The surface covered by this antibody Fv was a run of helices and loops on a Gene 25-like lysozyme from Pseudovibrio, where charged side chains lay among serines, prolines and aromatic rings.

Target sequence: MVELEFRKALFQAIHAKSSLKPYLGDPLRVFDGVPRGAQLPYATLETLTTQLLTGHLEEGGRLNGSLGIYSRHSDRSQTLETLSLLNEVLEAGITPPSGLQVAGLTLTETSCRRLADGRTWYGRVKFSVLLQSVEP

Starting Fv: VH: QVQLVQSGAEVKKPGASVKVSCKASGYTSIDAHVHWVRQAPGQGLEWMGRIFIKNVRTKYAPRLQDRVTMTRDTSTSTVYMELSSLRSEDTAVYYCAREEDDPSPYWGQGTTVTVSS VL: DVVMTQSPLSLPVTLGQPASISCKSSQSVVNSNGITFLNWFQQRPGQSPRRLIYWASNRDSGVPDRFSGSGSGTDFTLKISRVEAEDVGVYYCMQILDDPYTFGQGTRLEIK

Modelled complex:
């Protein structure tokens, strides 16, 4: 399953980014489904969806996803630094699902804002990955 | 290609301190952890701690926390491990291991530290 | 501290035959993302340790495909499908989920 393989590769790529450890802990606090009482700061996979192309292009598709960061630092700097490192992970490339290659990766949105509780900084990066078949 | 060269063997008396260096040659990144691992004669491996080069964040094994200090000099691409209040049981080979964002770490050649009266 | 227990501690093997080394942890080394924080190292006589396997089953670059790792939770196995002369040495498992990182006692592999 393309989404499952990509999710696994995404988490492996994030966990291989040693420079995230000062921000997200060791091992990294990155989740798919945030546990109750999770220690801040943490990151989470928010969405991951697949758009399949036309029939003869079912050998490829587009993955769209977003990662969120939550922090209670006094300003946005910790969140922005963590976002920068996650952007580097995405831009360095994620191992494609079996039989596919990455034809392109676009960071479609990066944002950082204070949440309504007045205490939490929320960062988000959205990305889109175009996948193509490697088979002749 | 990155190579790690450690400082030479040391003979110390109990109560002294030792400072072992680990110098990286070739292209290096400050987005790296350096781990220290020691091995007493005929014994297994013991993790001593790690240092993140970019911001000097350290984590030490609790058994050594009050005696070990790790530092770095980015201008010379060198990391240091200092162990104070040496005891005979600190006699070991001390290894540095450099972990960059690539999960495959590089190891130094080891530094023999002998603590004897 | 997470205790890592290896068996056997001494493993004599005939050249060309398979070898299997067990490692058990005192608690799970799997995180909430399903990543198993268990590595395997080889130390040849007189040499520095070399990582063979990371995250239980991933071979490092340059490690021959005769080496494989498996297991989950608390029980792990390193297998060598056909032992070669250069495989002589001590093999260690290591957990990196909880500080301090801890190694097993080591398994000495020798050729009969």
């Amino acid at each position: 399953m393309v989404e499952l393989e990509f999710r696994k590769a995404l988490f492996q790529a994030i966990h291989a980014k040693s420079s995230l450890k000062p921000y997200l802990g060791d091992p990294l606090r990155v989740f798919d489904g945030v546990p109750r009482g999770a220690q801040l700061p943490y990151a989470t996979l928010e969405t991951l969806t697949t758009q399949l192309l036309t029939g003869h292009l079912e050998e490829g598709g587009r993955l769209n996803g977003s990662l969120g960061i939550y922090s209670r630092h006094s300003d946005r700097s910790q969140t922005l630094e963590t976002l920068s490192l996650l952007n580097e992970v995405l831009e360095a490339g994620i191992t494609p699902p079996s039989g596919l290659q990455v034809a392109g990766l676009t960071l479609t949105e990066t944002s950082c804002r204070r949440l309504a509780d007045g205490r939490t900084w929320y960062g988000r990066v959205k990305f889109s990955v175009l996948l193509q078949s490697v088979e002749p | 290609q990155v190579q790690l060269v450690q400082s030479g063997a040391e003979v110390k008396k109990p109560g002294a301190s030792v400072k072992v260096s680990c110098k990286a040659s070739g292209y290096t990144s400050i987005d790296a952890h350096v781990h220290w691992v020691r091995q007493a004669p005929g014994q297994g491996l013991e993790w001593m701690g790690r240092i993140f080069i970019k911001n000097v964040r350290t984590k030490y094994a609790p058994r050594l926390q009050d005696r070990v200090t790790m530092t770095r000099d980015t201008s010379t691409s060198t990391v240091y491990m200092e162990l104070s209040s040496l005891r005979s049981e600190d006699t070991a080979v001390y290894y540095c291991a450099r972990e960059e964002d690539d999960p495959s770490p590089y190891w130094g050649q080891g530094t023999t530290v002998t603590v004897s009266s | 501290d997470v205790v890592m227990t290896q068996s056997p501690l001494s493993l004599p093997v005939t050249l060309g035959q398979p070898a299997s080394i067990s490692c058990k942890s005192s608690q799970s080394v799997v995180n909430s993302n399903g990543i198993t924080f268990l590595n395997w190292f080889q130390q040849r006589p007189g040499q520095s340790p070399r990582r063979l396997i990371y995250w239980a089953s991933n071979r490092d670059s340059g490690v021959p495909d005769r080496f494989s790792g498996s297991g989950s939770g608390t029980d792990f196995t390193l297998k060598i499908s056909r032992v070669e002369a250069e495989d002589v040495g001590v093999y260690y498992c290591m957990q990196i989920l909880d500080d301090p990182y801890t190694f097993g006692q080591g398994t000495r592999l020798e050729i009969k």

All structures and effects on binding described here came from a structure prediction model, not from laboratory experiments. Residues are numbered sequentially along each chain rather than by an antibody scheme. Each variant was built on the incumbent, the best design up to that point, and compared with it.

Heavy-chain D101->G changed a CDR-H3 aspartate that formed a salt bridge with target K17 and a hydrogen bond to the backbone of target S18. The modelled interface deteriorated. No reliable binding pose emerged, plausibly because glycine has no side chain to make those contacts.

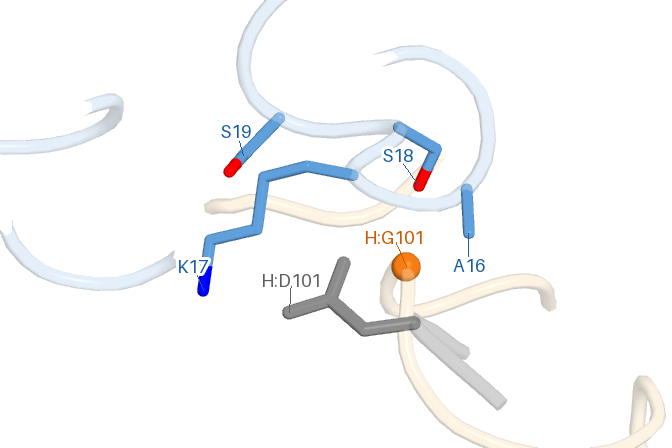
Heavy-chain D101->G, with the old side chain in gray, the new residue in orange and target A16, K17, S18 and S19 in blue. Dashes in these pictures mark polar contacts in a single prediction; the text counts only contacts that most of the models share.

Heavy-chain R57->Q altered a CDR-H2 arginine resting against target P22. The modelled interface improved greatly, and this variant became the incumbent. Glutamine kept the packing and hydrogen-bonded to the proline's backbone, while heavy-chain E99 settled against target S18 and heavy-chain D101 gained a hydrogen bond to target S19. A shorter, neutral side chain may have let the loops seat better.

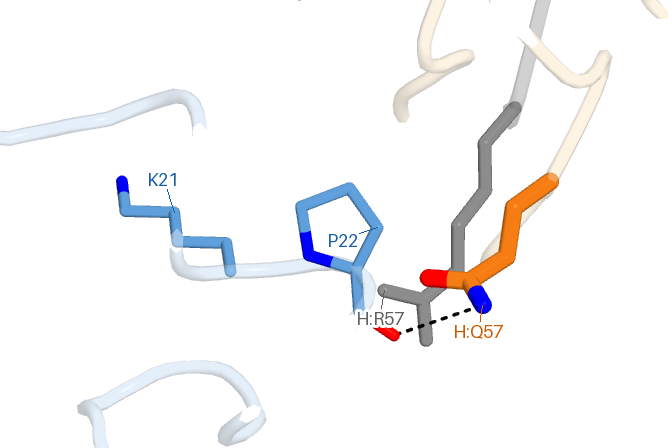
Heavy-chain R57->Q beside target K21 and P22.

Heavy-chain N55->Y + D101->E replaced a CDR-H2 asparagine that grazed target P22 and the aspartate that held target K17, S18 and S19. The modelled interface deteriorated sharply, leaving no dependable pose. Tyrosine's bulk, glutamate's extra length or both could have been responsible.

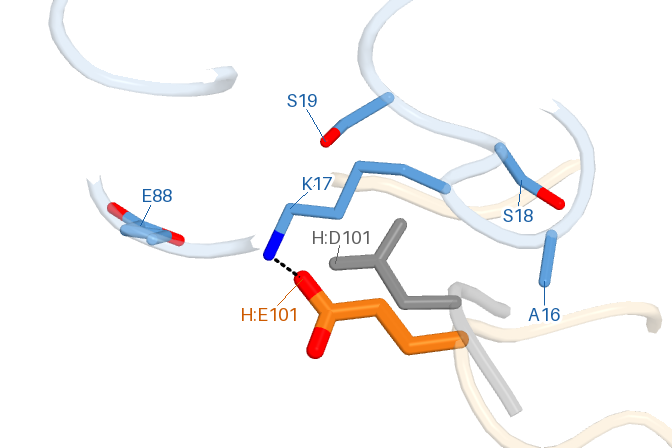
Heavy-chain D101->E near target K17, S18, S19 and E88.

Light-chain N33->D changed a CDR-L1 asparagine that lay against target F11 and hydrogen-bonded to target H15 and the V30 backbone. A large deterioration of the modelled interface followed, and the Fv could not be placed with confidence. Aspartate has nearly the same shape but lacks the amide's hydrogen-bond donor, which this site probably needed.

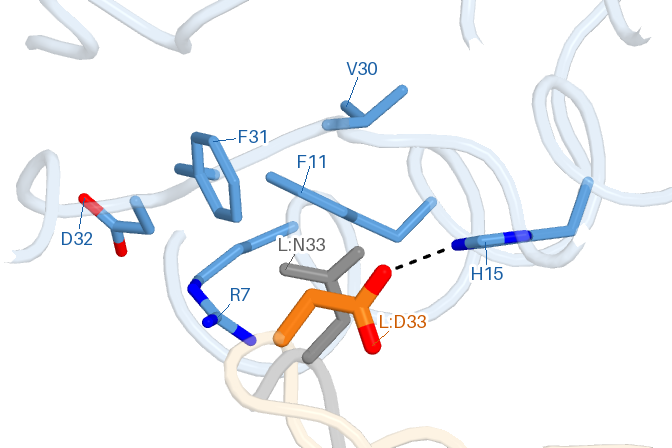
Light-chain N33->D among target F11, H15, V30 and D32.

Light-chain L97->F exchanged a CDR-L3 leucine touching target P27. The modelled interface improved, and the change was carried forward. Phenylalanine met the same proline, perhaps offering it a better surface with its flat ring. Elsewhere, a salt bridge appeared between heavy-chain K54 and target E81, so the benefit may not have been wholly local.

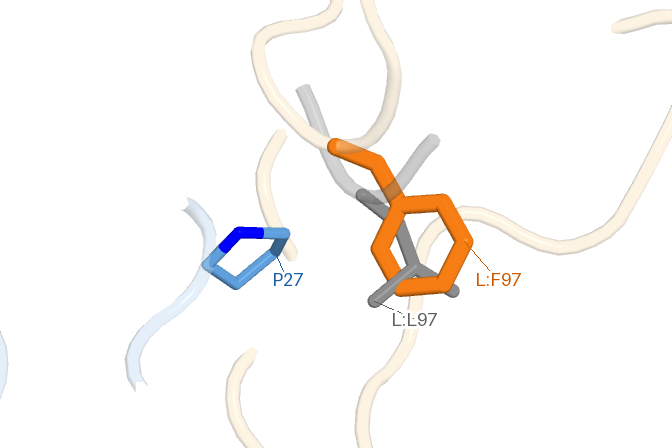
Light-chain L97->F next to target P27.

Heavy-chain K54->Y replaced the CDR-H2 lysine now paired with target E81. This made the modelled interface deteriorate. Tyrosine only brushed target Y23, apparently a poor trade for a salt bridge.

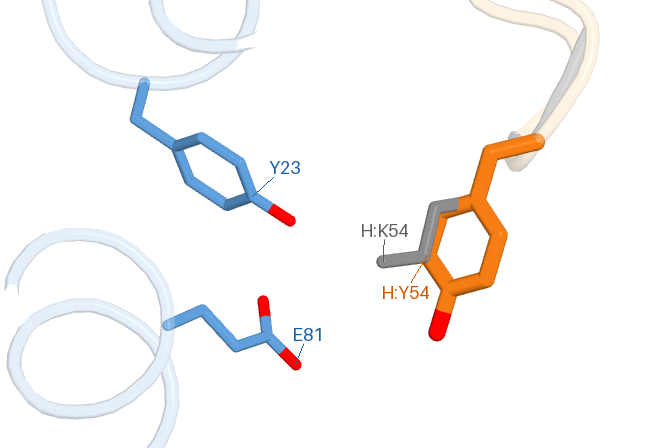
Heavy-chain K54->Y with target Y23 and E81.

Heavy-chain E99->R reversed the charge of a CDR-H3 glutamate that hydrogen-bonded to target S18 and formed a salt bridge with target K21. The modelled interface deteriorated severely, with no trustworthy pose. Arginine likely turned attraction to that lysine into repulsion.

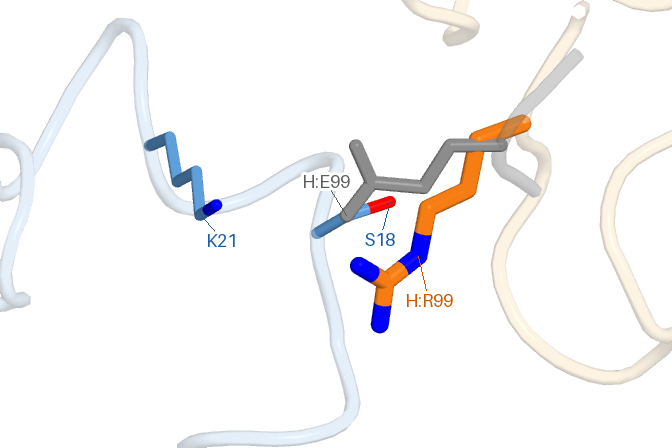
Heavy-chain E99->R beside target S18 and K21.

Heavy-chain D101->L put a hydrophobic side chain where aspartate engaged target K17, S18 and S19. The deterioration in the modelled interface was large, and the pose was uncertain. Leucine branches much as aspartate does, which suggests that shape could not substitute for charge and hydrogen bonding.

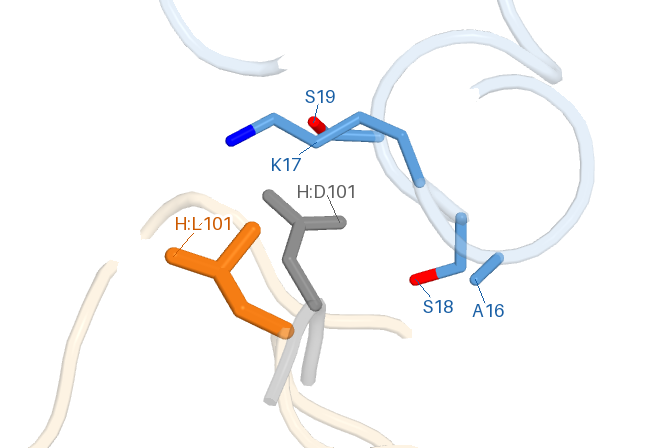
Heavy-chain D101->L alongside target A16, K17, S18 and S19.

Heavy-chain D101->Q + light-chain F97->W changed that same aspartate together with the phenylalanine on target P27. The modelled interface deteriorated greatly. Tryptophan still met P27, and glutamine hydrogen-bonded to target K17 but lacked the salt bridge and the bonds to the serines. Heavy-chain K54 also lost its bridge to target E81, and heavy-chain E99 its hydrogen bond to target S18. The thinner polar network was a likely cause, though neither change was tested alone.

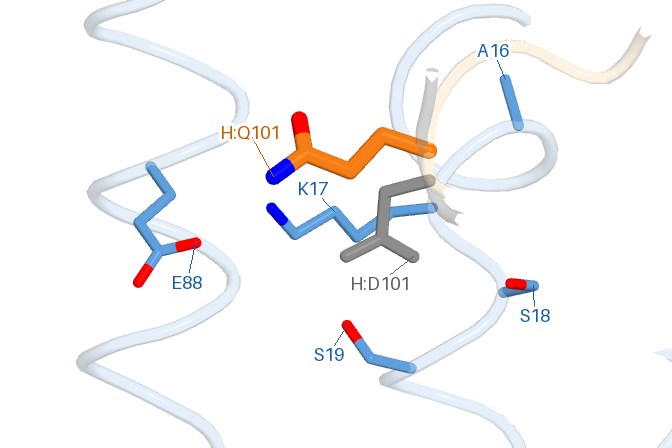
Heavy-chain D101->Q near target K17, S18, S19 and E88.

Heavy-chain D101->K swapped the acidic partner of target K17 for a base. The modelled interface deteriorated steeply, and no convincing pose was found. The new lysine would probably repel K17, and its side chain could not accept hydrogen bonds from the target's backbone.

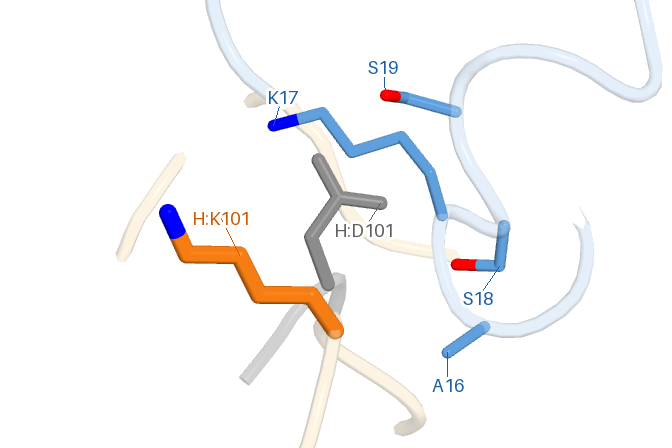
Heavy-chain D101->K with target A16, K17, S18 and S19.

Heavy-chain Q57->K changed the glutamine that, in this incumbent, simply rested on target P22. The modelled interface deteriorated. Yet lysine kept the packing and hydrogen-bonded to the P22 backbone, and heavy-chain H33 gained contact with that proline, so the contacts did not explain the result.

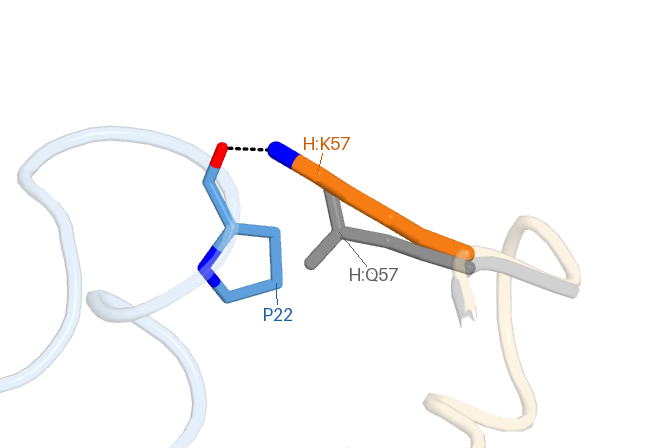
Heavy-chain Q57->K beside target P22.

Heavy-chain Q57->L offered target P22 a nonpolar neighbour in place of the glutamine. Here the modelled interface deteriorated too. Leucine still packed against the proline, but the bridge from heavy-chain K54 to target E81 disappeared, possibly through a small shift in CDR-H2.

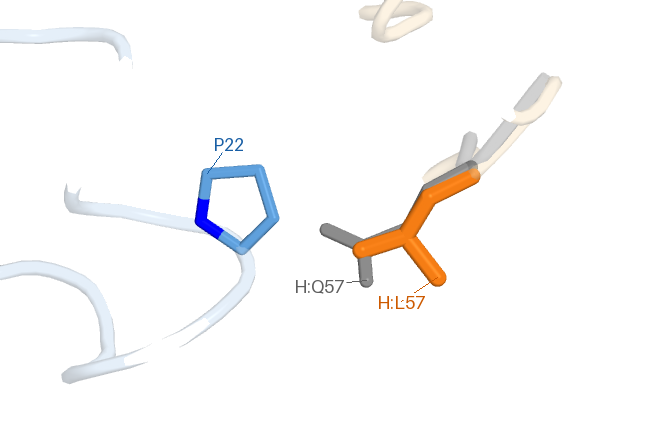
Heavy-chain Q57->L next to target P22.

Heavy-chain Q57->V replaced the same glutamine on target P22 with a short, branched residue. The result was a deterioration of the modelled interface. Valine hardly reached the proline and may simply have been too short.

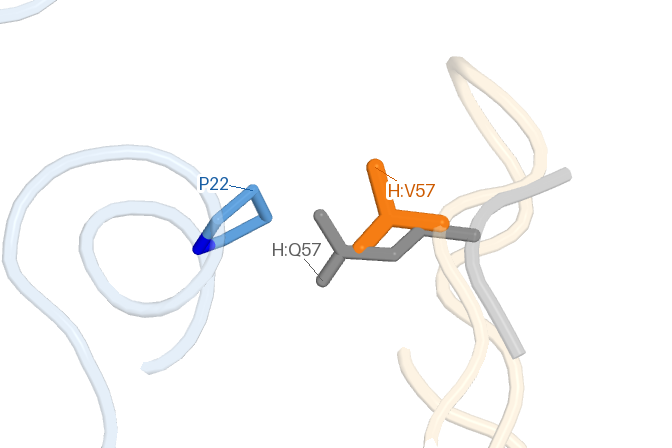
Heavy-chain Q57->V with target P22.

Light-chain D99->I changed a CDR-L3 aspartate lying near the similarly charged target D26. The modelled interface was essentially unchanged, and the incumbent stayed. Isoleucine made only glancing contact with D26, and the repulsion it removed had presumably cost little.

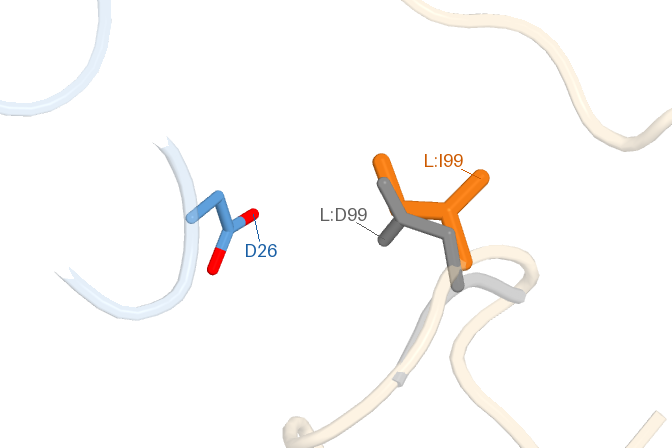
Light-chain D99->I near target D26.

Heavy-chain F52->Y added a hydroxyl to the CDR-H2 ring lying against target S19 and P22. With it, the modelled interface deteriorated. Tyrosine kept those contacts, but heavy-chain K54 lost its bridge to target E81, hinting that making room for the hydroxyl disturbed the loop.

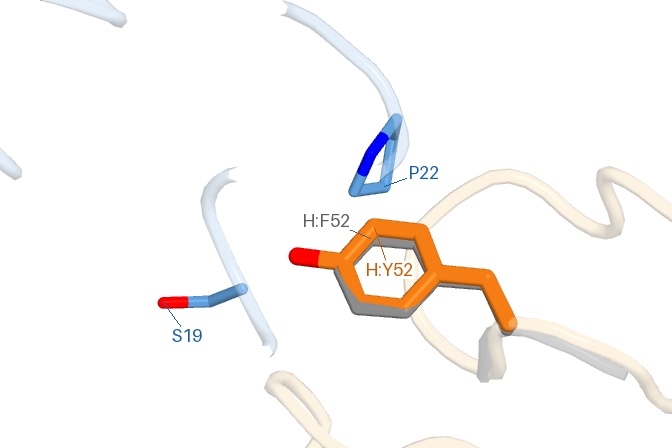
Heavy-chain F52->Y beside target S19 and P22.

Heavy-chain N55->M + D101->Q changed the asparagine skimming target P22 and the aspartate bonded to target K17, S18 and S19. The modelled interface deteriorated by a wide margin. Methionine found no consistent partner, while glutamine touched K17 and hydrogen-bonded to S19 without the salt bridge or backbone bonds. Those losses offered a plausible reason, although methionine's share could not be separated.

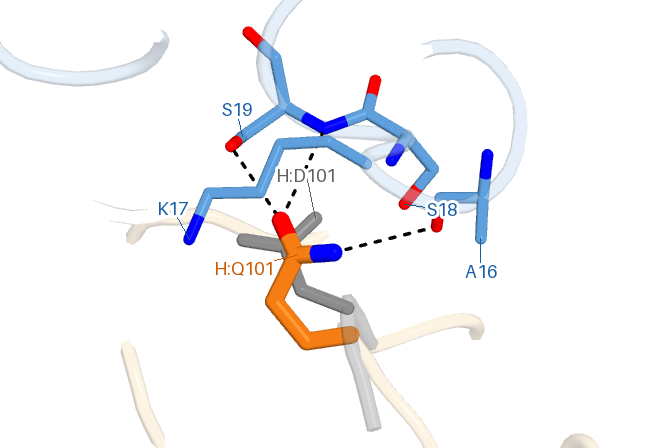
Heavy-chain D101->Q alongside target A16, K17, S18 and S19.

Heavy-chain D31->R + light-chain Y101->R replaced a CDR-H1 aspartate touching target S19 and a CDR-L3 tyrosine that lay against target D26 and hydrogen-bonded to it. The modelled interface improved, making this the incumbent. Heavy-chain R31 kept the S19 contact, reached target L85 and formed a salt bridge with target E88, despite sitting near the positive target K17. Light-chain R101 formed a salt bridge with target D26, and light-chain D99 no longer sat close to that acid. Better charge pairing probably helped, but neither arginine could be credited alone.

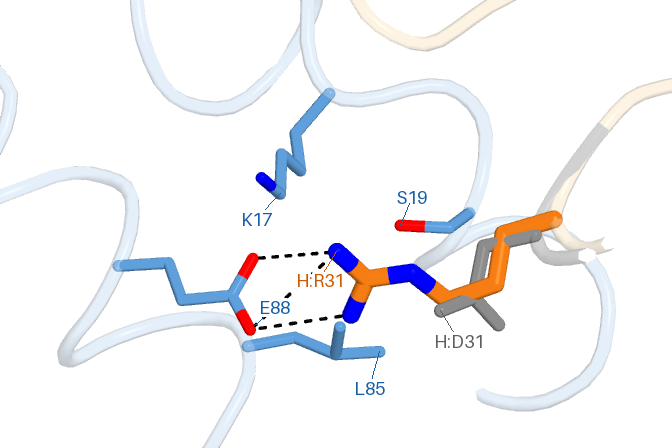
Heavy-chain D31->R among target K17, S19, L85 and E88.

That variant was the best overall, carrying heavy-chain D31->R + R57->Q and light-chain L97->F + Y101->R. Its modelled interface was greatly improved over the start and was predicted with confidence.

Final Fv: VH: QVQLVQSGAEVKKPGASVKVSCKASGYTSIRAHVHWVRQAPGQGLEWMGRIFIKNVQTKYAPRLQDRVTMTRDTSTSTVYMELSSLRSEDTAVYYCAREEDDPSPYWGQGTTVTVSS VL: DVVMTQSPLSLPVTLGQPASISCKSSQSVVNSNGITFLNWFQQRPGQSPRRLIYWASNRDSGVPDRFSGSGSGTDFTLKISRVEAEDVGVYYCMQIFDDPRTFGQGTRLEIK

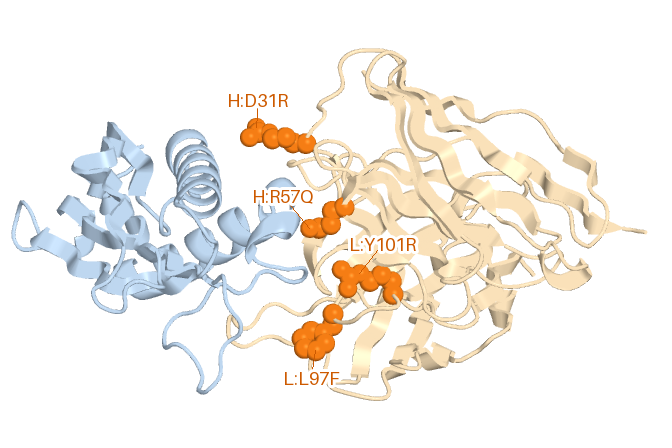
The final complex, with the target in pale blue, the Fv in pale orange and side chains that differ from the start as orange spheres.

Against this target, the predictions favored acidic CDR-H3 residues facing the stretch from target K17 to K21: glutamate at heavy-chain 99 and aspartate at heavy-chain 101. Every variant that replaced either fared worse. They also favored an amide at light-chain 33 for target H15 and the V30 backbone. Nearby, light-chain I35 and W55 covered target Q12 and H15, though neither was varied.

Around target P22, the preferred residues were phenylalanine at heavy-chain 52 and neutral, polar glutamine at heavy-chain 57. Phenylalanine was preferred to leucine at light-chain 97, although its contact with target P27 did not persist in the final model. The target's acids were met by bases: heavy-chain K54 at E81, heavy-chain R50 at D26 and, supported only as a pair, heavy-chain R31 at E88 and light-chain R101 at D26. The changes to avoid, according to the predictions, were removing or reversing the charges at heavy-chain 99 and 101, placing an acid at light-chain 33, introducing tyrosine at heavy-chain 52 or 54, and making heavy-chain 57 basic or aliphatic.